The target is an HPt domain-containing protein from a Rhodospirillaceae bacterium. Its binding site is a largely helical surface with a hydrophobic centre and charged edges.

Target sequence: MNINHNTDANLDSDSAPSRDDQADPAKTKTTLDRECLQHYGKAIEAAVQQDQFEECALLFSELISVLKEFAHDQGGVKKMRENLLSLRALHQAQILLNRCRELHKSVNVQACNKLRDDIRNGLVLLLSDALESEQLDAENRRNA

The starting design is a three-helix minibinder of 76 residues: MDIRELIEELRALAEELDKADASGVKEIVRRIIRIFNRLIQMVIDMLIDEGTPPFSRRLRRAYEKRRRRRRRGRRR

All structures and binding effects here are model predictions, and experiments might show otherwise.

Variant 1 makes the binder changes R11Q+V25Y+L59A. R11 has no stable contact, V25 touches target L103, and L59 rests against target C36 and Y40. The modelled interface deteriorates sharply. The binder shifts, and although Q11 reaches target L123 and Y25 adds target V107, A59 loses both partners. Lost helix 3 packing or crowding by tyrosine could be responsible.

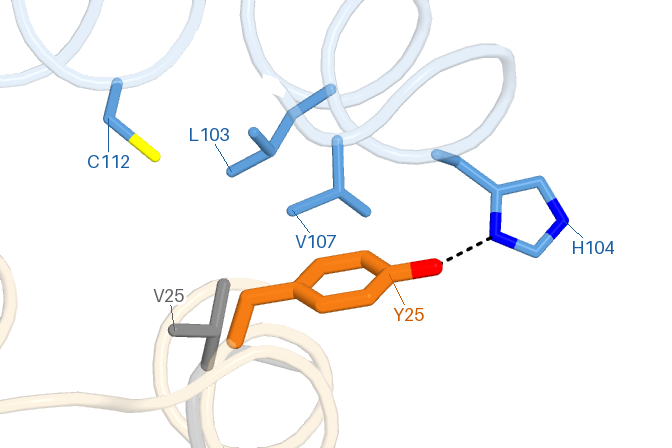
V25Y near target L103 and V107, with the old side chain gray, the new one orange and target residues blue. Here and below, any dashes link polar atoms that lie close in one sampled model; only those that persist from model to model count as bonds in the text.

Variant 2 is K26R+E50A, at residues that only graze target H104 and K79, respectively. Predicted affinity is essentially unchanged, and the start is retained. R26 forms a salt bridge with target D51, but packing is lost elsewhere, perhaps offsetting it.

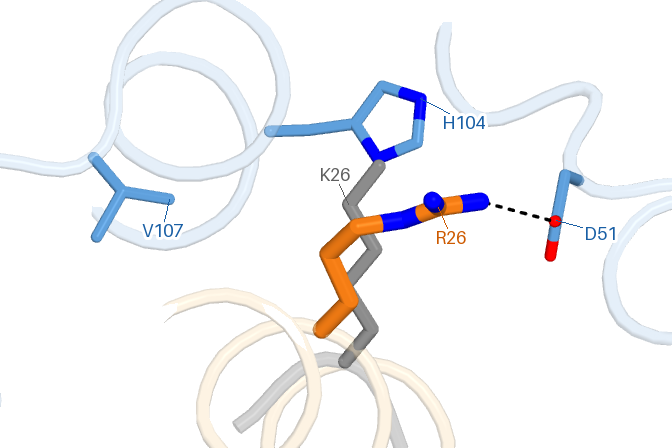
K26R beside target D51, H104 and V107.

In variant 3, A22S+F36Y, A22 has no lasting contact, while F36 lies against target F60, A93 and L96. The pair is predicted to be tolerated but is not kept. Tyrosine holds the same partners, suggesting room for its hydroxyl group.

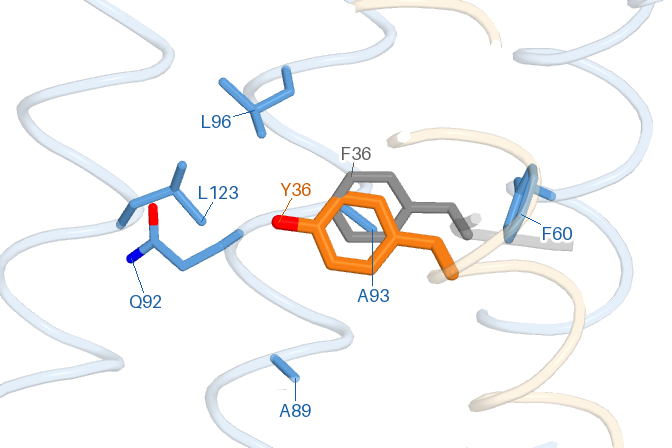
F36Y among target F60, A93 and L96.

Variant 4 combines I7V+I48E+D49A. I7 touches target L85 and L127, I48 meets target T30, D33 and R34, and D49 pairs with that arginine. These changes are predicted to weaken binding greatly. No reliable placement of the binder emerges. Putting glutamate near target D33 while removing a salt bridge is one plausible cause.

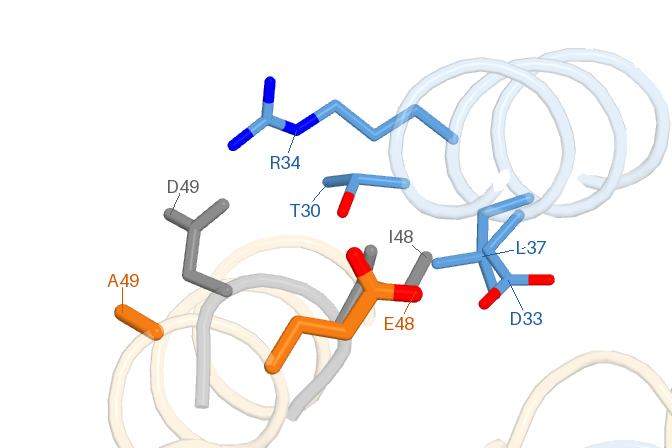
I48E+D49A with target T30, D33, R34 and L37.

Variant 5 is R30L+R70H. R30 lies along target V48 and F53 and forms a salt bridge with target D51, whereas R70 has no regular partner. Predicted affinity is much lower. L30 retains only F53 and H70 stays unengaged, so the loss of arginine's reach and charge at position 30 is the likelier explanation.

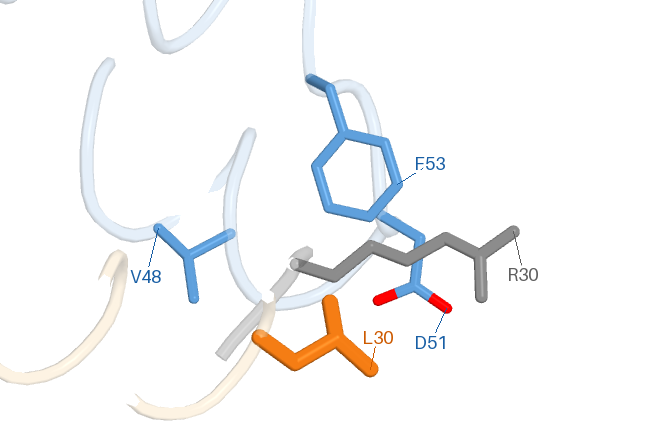
R30L beside target V48, D51 and F53.

Variant 6 introduces K26E+A62K. K26 brushes target H104, and the backbone of A62 hydrogen-bonds to target Y40. The pair is expected to hurt considerably. The binder moves, and K62 finds no stable partner. Lysine may fit poorly here, or target D51 may repel E26.

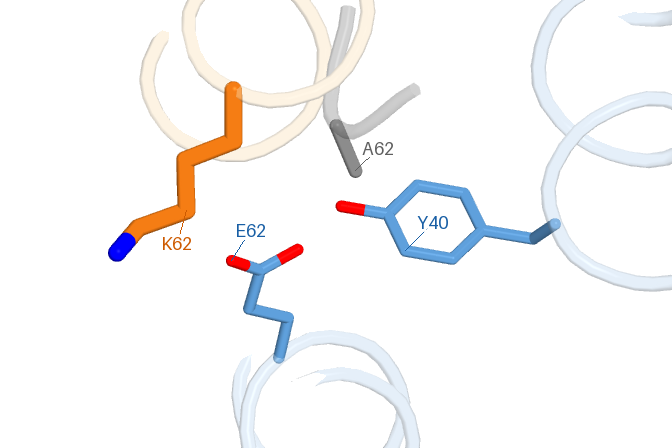
A62K near target Y40 and E62, with the old binder overlaid on the new pose.

In variant 7, V29A+R66Y, V29 touches target F53, C100 and L103, while R66 contacts target Y40, L59 and E62 and pairs with E55. Predicted binding holds level, and neither change is adopted. A29 keeps only C100, and Y66 meets target A43 and L59. New packing by binder I32 and a salt bridge from binder R69 to target E55 may compensate.

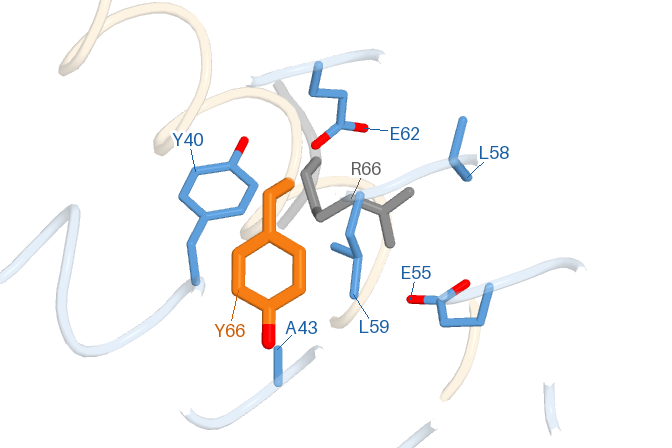
R66Y among target Y40, A43, E55, L59 and E62.

Variant 8 is V43Y+L47V. V43 grazes target L67, and L47 leans on target F70. The changes are predicted to be tolerated, without displacing the start. In a shifted pose, Y43 engages target L67 and N83 and V47 keeps F70. Losses elsewhere, including binder R4's salt bridge to target E134, may cancel any gain.

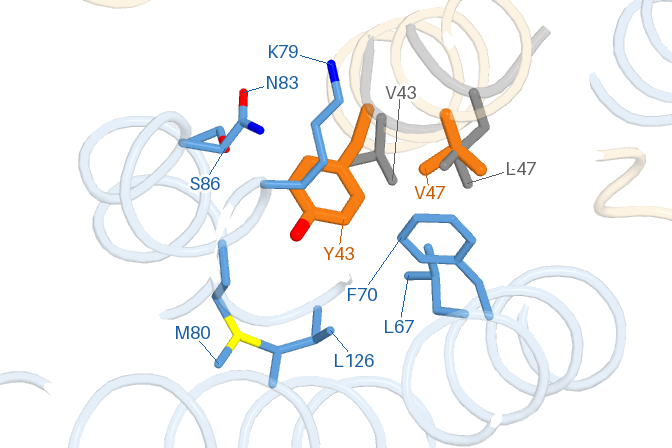
V43Y+L47V with target L67, F70 and N83.

Variant 9 makes I7L+A62L, where I7 touches target L85 and L127 and A62 hydrogen-bonds to target Y40. Predicted affinity stays about the same, so the start remains. L7 keeps only L127. L62 trades the hydrogen bond for packing against target Y40, E62 and V66, suggesting that the bond is replaceable.

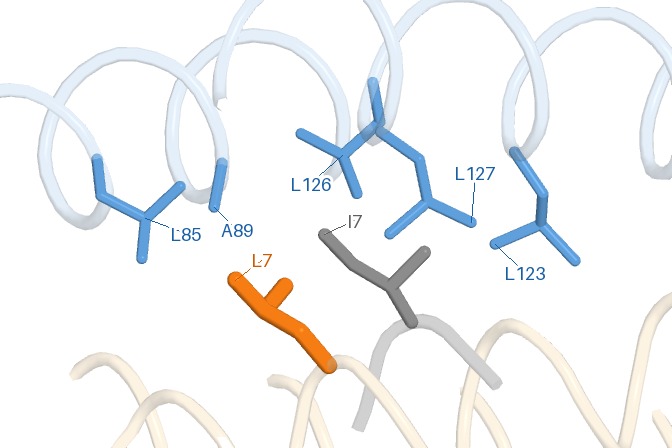
I7L near target L85 and L127.

Variant 10 is I33E+E50K. I33 sits among target V48, F53, C56, F60 and L97, while E50 skims target K79. The combination is predicted to be severely damaging. No dependable pose results, probably because burying a carboxylate in this hydrophobic cluster is costly, though K50 might also repel K79.

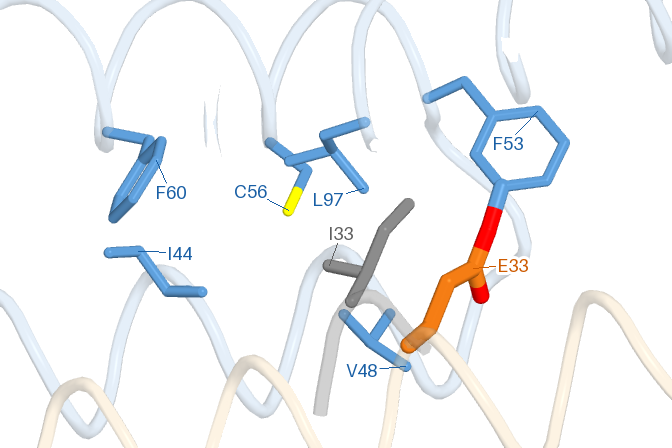
I33E among target V48, F53, C56, F60 and L97.

Variant 11 introduces I7F+R75I. I7, on helix 1, touches target L85 and L127, and R75, in the tail, has no stable contact. The modelled interface improves, making this the best design so far. F7 spans target L84, L126, L127 and A130, while I75 remains unengaged. The larger ring probably fills this patch better, although the changes are not tested separately.

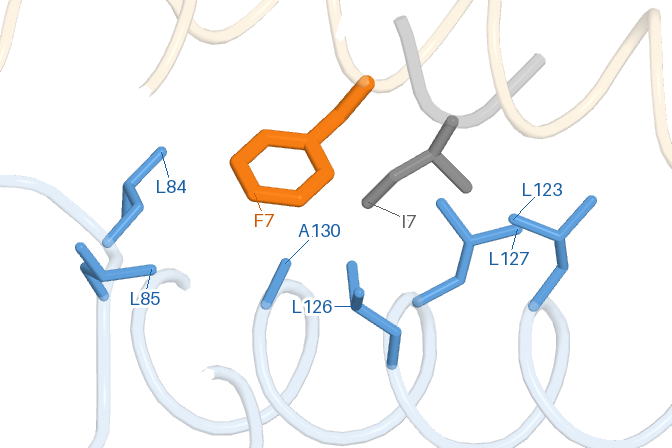
I7F with target L84, L85, L126, L127 and A130.

Variant 12 adds I44A+M46Q on helix 2. Binder I44 contacts target L37 and L67, and M46 grazes target N83. Predicted affinity is higher, and both changes carry forward. A44 keeps only L37, and Q46 still grazes N83. Binder I48 gains target L37, and binder F55 gains packing against target L67 and F70, so the smaller residue may let its neighbours settle closer.

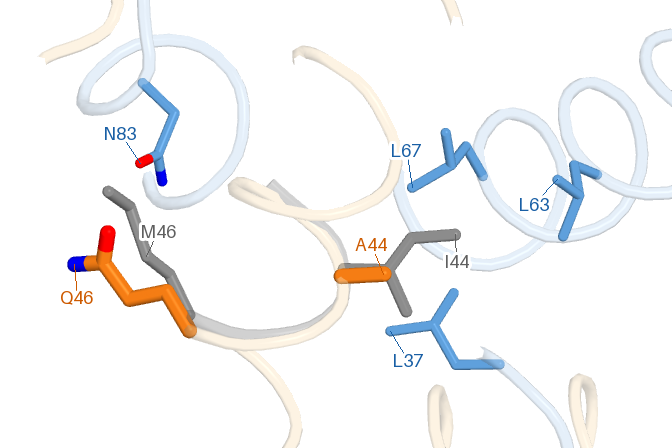
I44A+M46Q near target L37, L67 and N83.

Variant 13 is F36L+A44Q. F36 now touches target F60, A93, L96, L97 and L126, and A44 touches target L37. The modelled interface deteriorates markedly. L36 keeps just F60 and A93, while Q44 reaches target L67. Reduced central packing and a polar amide between leucines could both contribute.

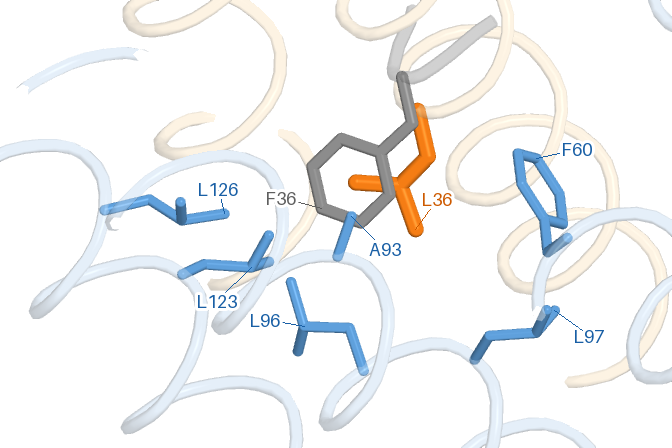
F36L among target F60, A93, L96, L97 and L126.

In variant 14, L47I+R66I, L47 contacts target F70 and K79, while R66 lies against target Y40 and L59 and pairs with E55 and E62. The pair is predicted to weaken binding substantially. The binder shifts, I47 loses K79, and I66 loses the salt bridges. Since R66Y was tolerated in another combination, charge loss alone seems insufficient, and isoleucine's branched shape may also matter.

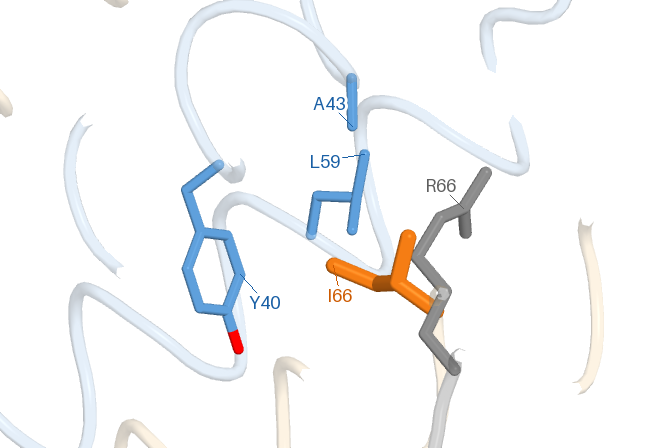
R66I near target Y40, A43 and L59, with the old binder overlaid on the new pose.

Variant 15 combines K26R+F36L+D45I. K26 now touches target F53, F36 occupies the patch around target F60, and D45 pairs with target R34. The set is predicted to be advantageous and becomes the best design so far. R26 contacts target D51, F53 and L103 and hydrogen-bonds to the L103 backbone. L36 meets target F60 and L97, and I45 exchanges the salt bridge for packing against target L37. K26R and F36L appeared earlier in neutral and damaging pairs, respectively, so the benefit may depend on I45 or on the combination.

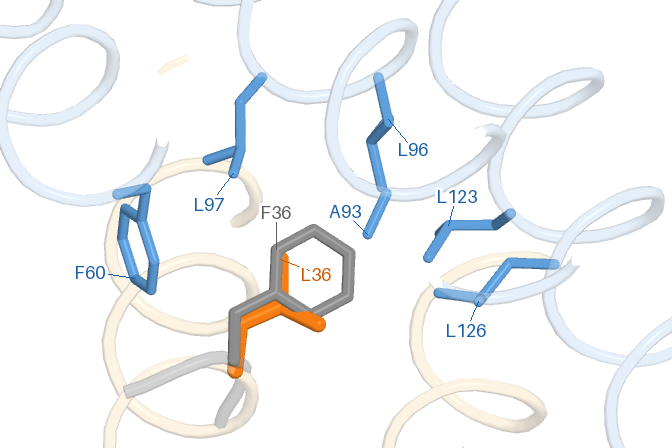
F36L with target F60, A93, L96 and L97.

Variant 16 is L13F+F55M+L59W. L13 skims target L123, F55 contacts target V66, L67 and F70, and L59 meets target C36, L37 and Y40. Predicted affinity is far lower, and the changes are dropped. F13 engages L123 and W59 reaches target L63 and V66, but M55 makes only glancing contact. The pose shifts, and helix 1 loses target L84. Tryptophan's bulk and the missing ring at position 55 may unseat the binder.

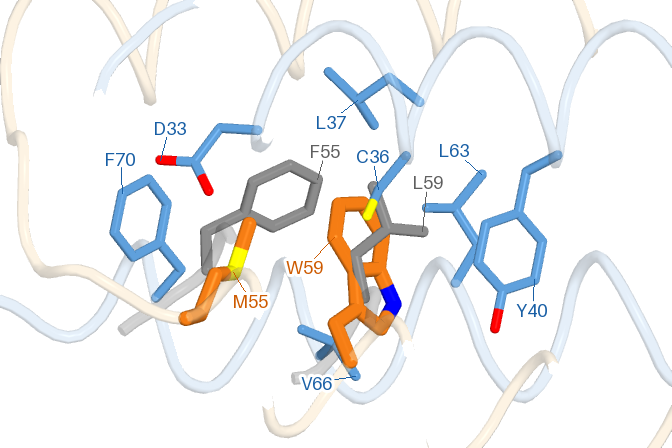
F55M+L59W near target C36, Y40, V66 and F70, with the old binder overlaid on the new pose.

The best design overall is variant 15, carrying I7F+K26R+F36L+I44A+D45I+M46Q+R75I. Its interface is modelled with confidence, and its predicted binding is much better than that of the start.

Final sequence: MDIRELFEELRALAEELDKADASGVREIVRRIIRILNRLIQMVAIQLIDEGTPPFSRRLRRAYEKRRRRRRRGRIR

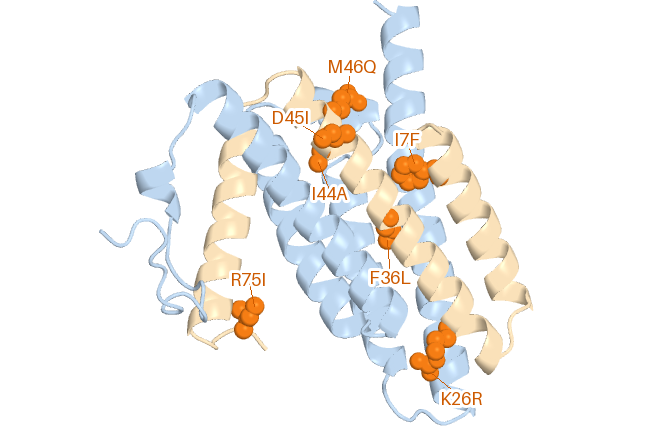
The final complex, with the target pale blue, the binder pale orange and side chains that differ from the start as orange spheres.

For this target, the predictions favor a hydrophobic face on binder helix 2, with I33, L36 and I40 around target F60. Flanking it, they favor an aromatic ring at binder position 7 and the retention of F55 and L59 on helix 3. Near target L37, the preferred combination is a small residue at binder position 44 and nonpolar ones at 45 and 48. At the edges, the favored design complements the target's charges: binder R26 and R30 near target D51, binder D49 against target R34, and binder R66 against target E55 and E62.

The features to avoid in the binder, each inferred from combined changes, are acidic residues at 26, 33 or 48, leucine at 30, tyrosine at 25, glutamine at 44, lysine at 62, isoleucine at both 47 and 66, and a much smaller or larger side chain at 59.